# A helical minibinder on an antitoxin domain

The binder covers a surface where helices bearing aromatic and aliphatic side chains meet loops with accessible backbone groups. This surface belongs to the antitoxin Xre/MbcA/ParS-like toxin-binding domain-containing protein of Pandoraea terrae, of which the sequence here may be a single domain. The binder has 81 residues and meets it with two helices. All structures and binding effects described here come from computation, and none from experiment.

Target: MGANNRALTTKQPERISGLSGLIRQVQTMIEHSGNPDKFNAAQWVDQWIETPNPALGGIRPSALMDTVAGQALVSSVLSKMLSGAYA

Starting binder: MSEKELKDLYKQLKLLEEFVKYVIKSIKKEIKRLKNSGEANSPKTKREIKRLQRLLKRQQQLLKRTERAMREVVRELKKLQ

Predicted complex (target, then binder):
Amino acid sequence: MGANNRALTTKQPERISGLSGLIRQVQTMIEHSGNPDKFNAAQWVDQWIETPNPALGGIRPSALMDTVAGQALVSSVLSKMLSGAYA
Amino acid sequence: MSEKELKDLYKQLKLLEEFVKYVIKSIKKEIKRLKNSGEANSPKTKREIKRLQRLLKRQQQLLKRTERAMREVVRELKKLQ
Repeated sequence: MGANNRALTTKQPERISGLSGLIRQVQTMIEHSGNPDKFNAAQWVDQWIETPNPALGGIRPSALMDTVAGQALVSSVLSKMLSGAYA
Repeated sequence: MSEKELKDLYKQLKLLEEFVKYVIKSIKKEIKRLKNSGEANSPKTKREIKRLQRLLKRQQQLLKRTERAMREVVRELKKLQ
């Protein structure tokens, strides 16, 4: 496996997996509330990921989604926001 | 904070407010469904109702803090204008 091919393959699947993971994270919170229908978690995440976030120094979460480390940071910020750790 | 930073923060708080309002509505609906079910007195159902009541209280507190923060952001934006 060439380094370029592995990097491209790893980077693209990691971004796709990371986005799906964020959507699942939101969906899971809604499912734990007992009635998940009628909330579009994908649309909500799409708006959120493109909004500059102060916890990330004012950058968009989408800017960090190409690496596993960036995805973990974004997921942590999302979890803290939705659980109230920021307030 | 700059005007841009305050507007971005407000948008983030608005997204949170929308999500939390949805979750609160969902929790209330599910508690009502469980209390009206044929298994309302089962120990499993009673435990689930208590879990949802705790989650509801946390979400209501989060909504309050979110809306207070939104009012504070509006106040700060008015000082810049």

Each candidate carries substitutions in the binder and is compared with the template, the best design so far. The starting binder is the first template.

## Contacts along both helices

The first candidate combines K11Q and L52S, and the modelled interface deteriorates. In the template, K11 on helix 1 rests against target T51, and L52 on helix 2 against target S33. Both replacements are shorter and offer less nonpolar surface, but the candidate has no reliable pose that could show which matters.

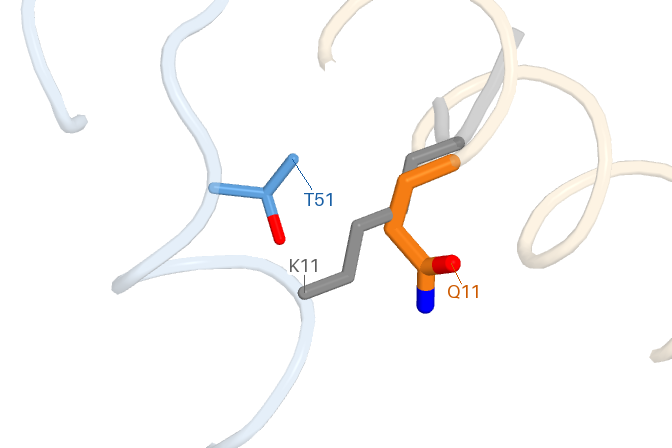
K11Q near target T51, with the old side chain in gray, the new one in orange and target residues in blue. Here and below, any dashes link polar atoms that lie close in one sampled model; only those that persist from model to model count as bonds in the text.

I27V with R51Y is strongly disfavored by the calculation. Binder I27 touches target S33, while R51 hydrogen-bonds to the backbone of target H32. Valine trims the first contact and tyrosine removes a flexible donor from the second, although the new arrangement is too uncertain to interpret.

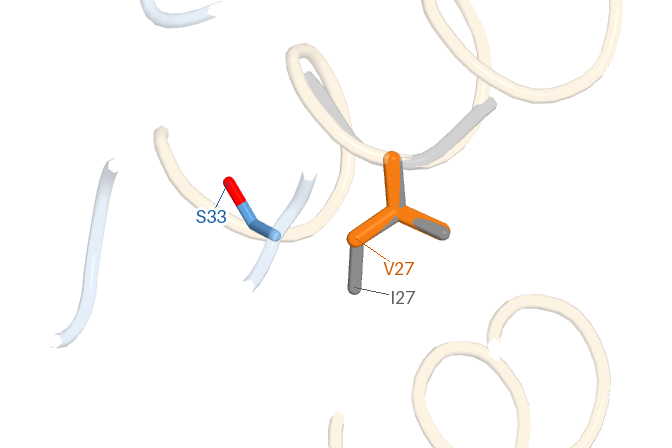
I27V beside target S33.

The pair L15M and E30R is expected to reduce affinity. M15 keeps the leucine's packing on target W44, Q47 and W48 and its backbone hydrogen bond to W44. R30 meets target G34 as the glutamate does, despite the reversed charge. These unchanged contacts leave the loss unexplained.

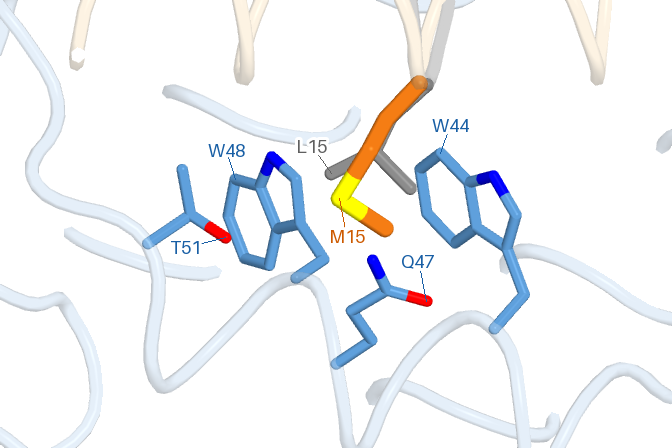
L15M among target W44, Q47, W48 and T51.

With D8Y and L62M, the modelled interaction gets weaker. Position 8 still lies against target P52, and position 62 against target G84. Neither new side chain finds an additional partner, and the contacts reveal no cause for the decline.

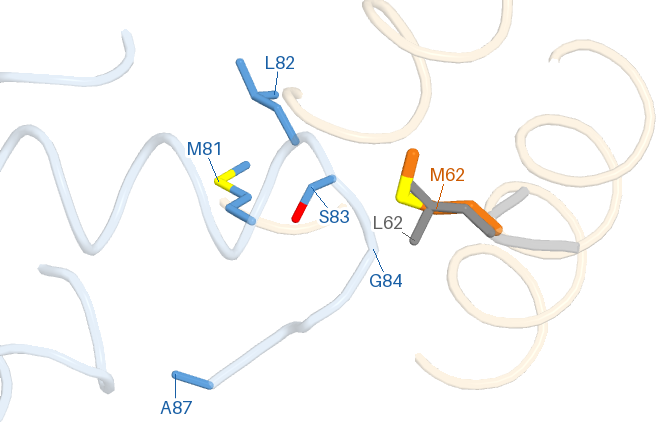
L62M near target M81, L82, S83, G84 and A87.

## Helix 1 and the loop after target S33

L15Y together with S26N is predicted to be very harmful. Binder L15 nestles against the target's tryptophans, and S26 hydrogen-bonds to target S33 and the backbone of N35. Larger residues could crowd either site, but no dependable pose emerges to confirm this.

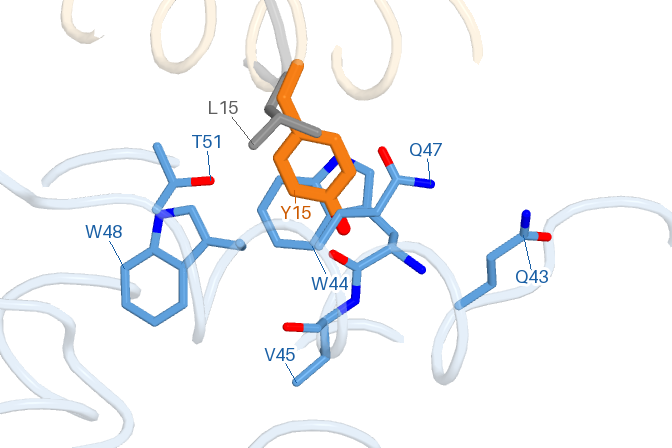
L15Y overlaid on the template's pose, near target W44, Q47, W48 and T51.

Y22N alone makes the modelled interface deteriorate sharply. The tyrosine lies against target I30, K38 and F39 and hydrogen-bonds to the backbone of P36 and D37. The candidate cannot be placed with confidence; a small polar amide probably makes a poor cover for this largely nonpolar patch.

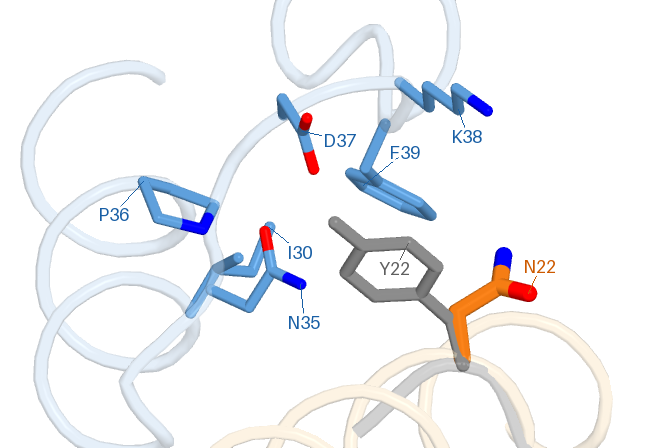
Y22N overlaid on the template's pose, near target I30, P36, D37, K38 and F39.

The calculation disfavors E30F combined with L62I. Both original residues lie against target glycines, E30 at G34 and L62 at G84. One site receives a bulky ring and the other a β-branched side chain, and the resulting pose is too doubtful to separate their effects.

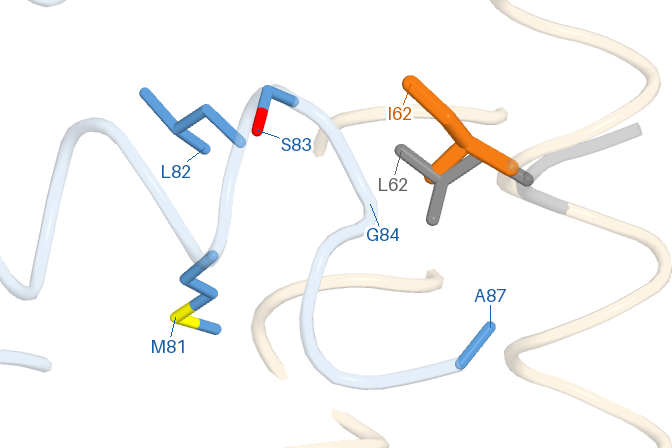
L62I beside target G84 and its neighbors.

Pairing Y22F with L62I is expected to enhance affinity. F22 retains the packing on target I30, K38 and F39, and I62 still meets G84. The tyrosine's hydrogen bonds disappear, as does the bond from binder S26 to the target N35 backbone, so the gain apparently comes despite fewer polar links. Both substitutions enter the template.

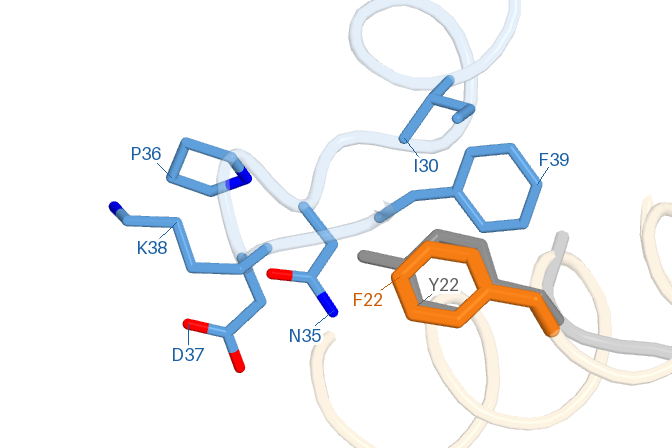
Y22F against target I30, K38, F39 and the intervening loop.

## The target's C-terminal region and the face around H32

The reversion I62L is predicted to be harmless, with no real gain, so the template keeps I62. Either isomer packs against target G84. This comparison assigns the preceding improvement to Y22F, perhaps because a ring without a hydroxyl sits more comfortably on the nonpolar patch. It also makes E30F the likelier liability in the earlier pair.

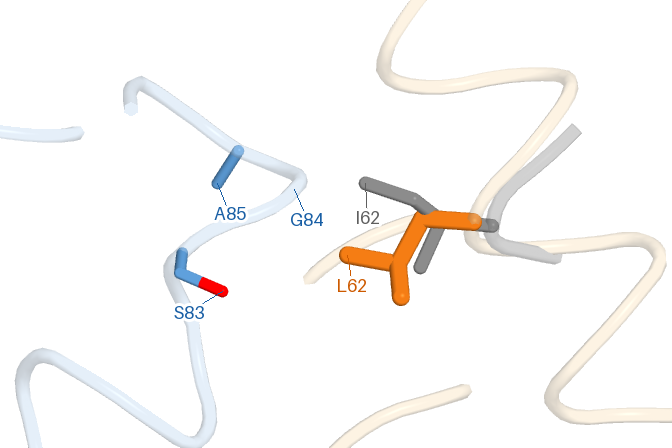
I62L beside target S83, G84 and A85.

When D8K accompanies L16A, the modelled interaction gets much weaker. Binder D8 contacts target P52, and L16 covers target M81 and L82. Alanine would leave those hydrophobic residues less protected, but the pose is unresolved and the charge reversal may also contribute.

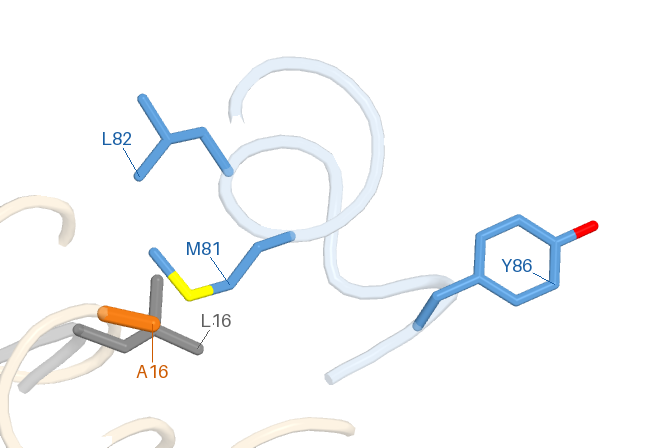
L16A facing target M81, L82 and Y86.

R51Y by itself is expected to reduce affinity greatly. The arginine's hydrogen bond to the target H32 backbone is lost, and tyrosine only grazes that residue. Arginine's reach and donor groups seem well suited to a backbone carbonyl. This substitution could account for the earlier loss with I27V, leaving the valine's own effect unknown.

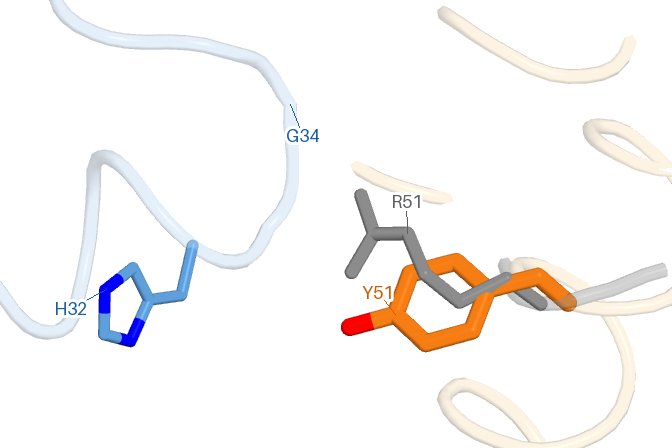
R51Y near target H32 and G34.

F22K with R58E is predicted to be highly harmful, and the binder's placement becomes uncertain. Lysine replaces the ring on target I30, K38 and F39 with a charged group, possibly repelled by K38. Binder R58 has no persistent target contact, but reversing its charge could still matter.

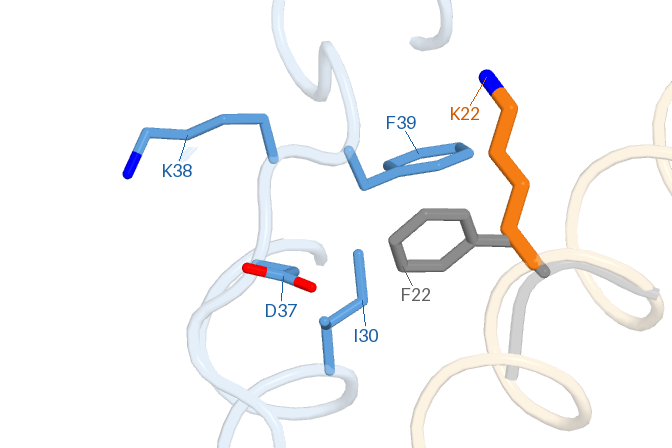
F22K overlaid on the template's pose, near target I30, D37, K38 and F39.

With A69Q, the modelled interface improves. The alanine on helix 2 makes no lasting contact, whereas glutamine just reaches target Y86. A longer polar residue may suit this edge, though so light a touch hardly explains the gain. Q69 is carried forward.

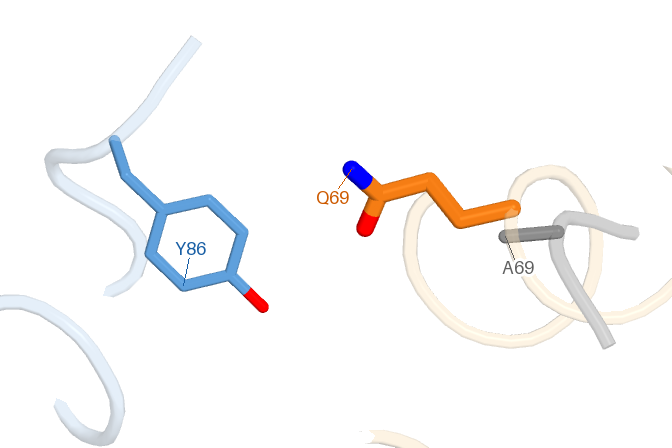
A69Q near target Y86.

## Around target S33 and the hydrophobic patches

I27S combined with I62L is favored by the calculation. S27 only brushes target S33, where isoleucine packs, and L62 stays against G84. Elsewhere, binder S26 gains a hydrogen bond to the S33 backbone, L55 packs on S33, and Q59 bonds to the target L82 backbone. Since I62L alone makes little difference in an earlier template, I27S is the likely source, perhaps by letting the helices settle closer. The template takes both.

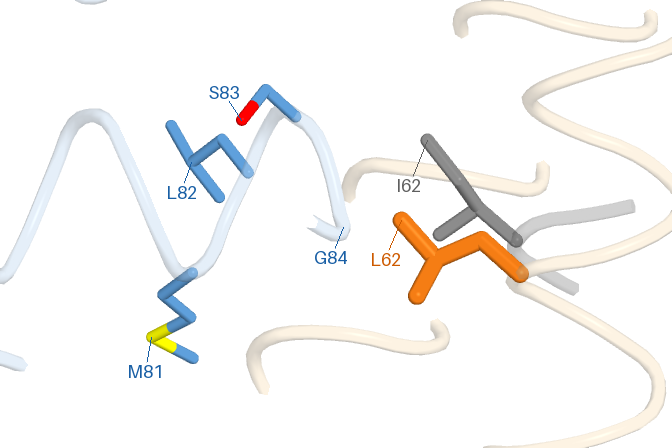
I62L beside target M81, L82, S83 and G84.

F22V and S26V together leave the modelled interaction about as strong, and the template is unchanged. V22 keeps target I30 and F39 but loses K38, while binder F19 loses its contact with F39. V26 exchanges the serine's hydrogen bonds for packing along target S33, G34, N35 and P36. Gains and losses may cancel, so neither valine can be judged alone.

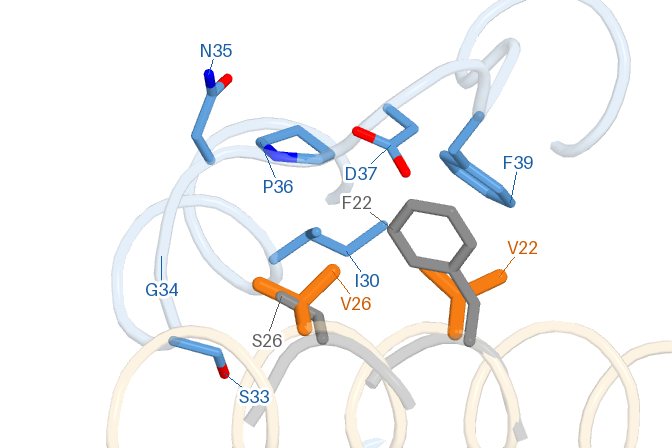
S26V and F22V along target I30, S33, G34, N35, P36 and F39.

The combination of L16Y and E30A is expected to reduce affinity. Y16 touches target M81 and hydrogen-bonds to its backbone but gives up L82, and binder Q59 loses its bond to that residue. A30 still meets target G34. The disruption around L82 is a plausible cause, although alanine may share responsibility.

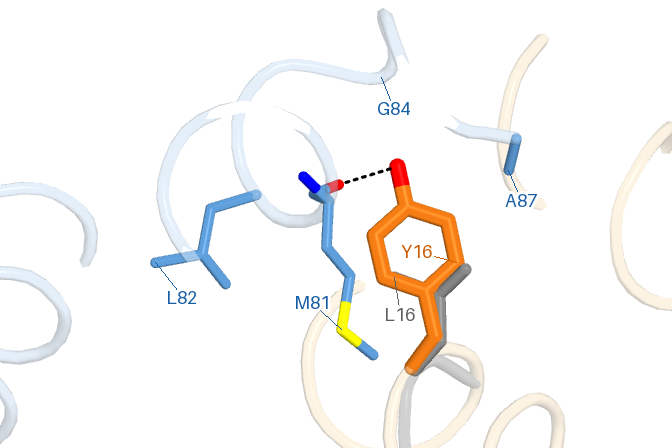
L16Y near target M81, L82, G84 and A87.

L15Q is predicted to be harmful. Glutamine preserves the leucine's contacts with target W44, Q47 and W48 and adds hydrogen bonds to the backbone of both tryptophans, while binder Q12 loses its packing on target N53. The new bonds may not repay the cost of burying an amide between aromatic residues.

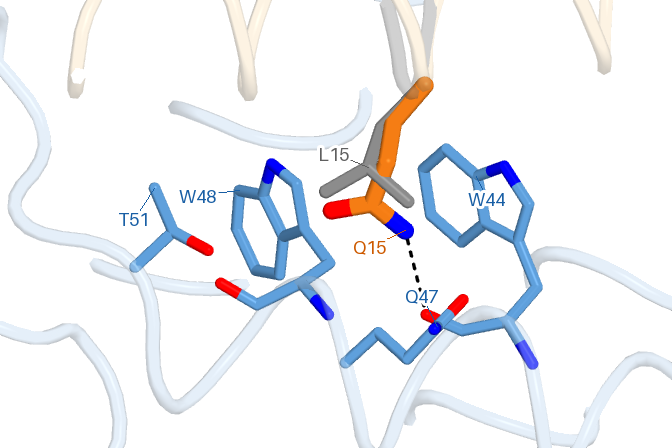
L15Q among target W44, Q47, W48 and T51.

## What this target asks of a binder

The best design carries Y22F, I27S and A69Q, with position 62 back at leucine. Its pose is modelled with confidence, and the calculation favors it greatly over the starting binder.

Final binder: MSEKELKDLYKQLKLLEEFVKFVIKSSKKEIKRLKNSGEANSPKTKREIKRLQRLLKRQQQLLKRTERQMREVVRELKKLQ

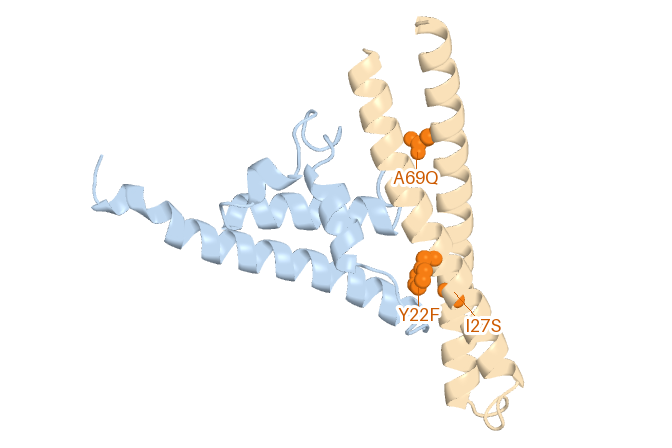
The final complex, with the target in pale blue, the binder in pale orange and side chains that differ from the start as orange spheres.

The predictions favor a nonpolar stripe along helix 1: leucine at 15 against target W44 and W48, leucine at 16 on M81 and L82, and phenylalanine at 22 on I30 and F39. Valine at 22 is tolerated alongside V26. Binder F19 packs on target V26, M29, I30, F39, W44 and L82, and looks central although it is never varied.

Polar contacts flank this stripe. Arginine is favored at binder position 51 for the target H32 backbone, while the untested Q12 bonds to target W48, T51 and N53. Near target S33, the predictions favor serine at binder positions 26 and 27, with the evidence at 27 coming from a pair of substitutions. On helix 2, leucine or isoleucine serves at 62, and glutamine is preferred to alanine at 69.

The clearest substitutions to avoid are asparagine at 22, glutamine at 15 and tyrosine at 51. Shrinking or enlarging L16 and replacing E30 are also disfavored, though only in combinations. On the hydrophobic patches, the predictions favor well-fitted nonpolar side chains over additional hydrogen bonds.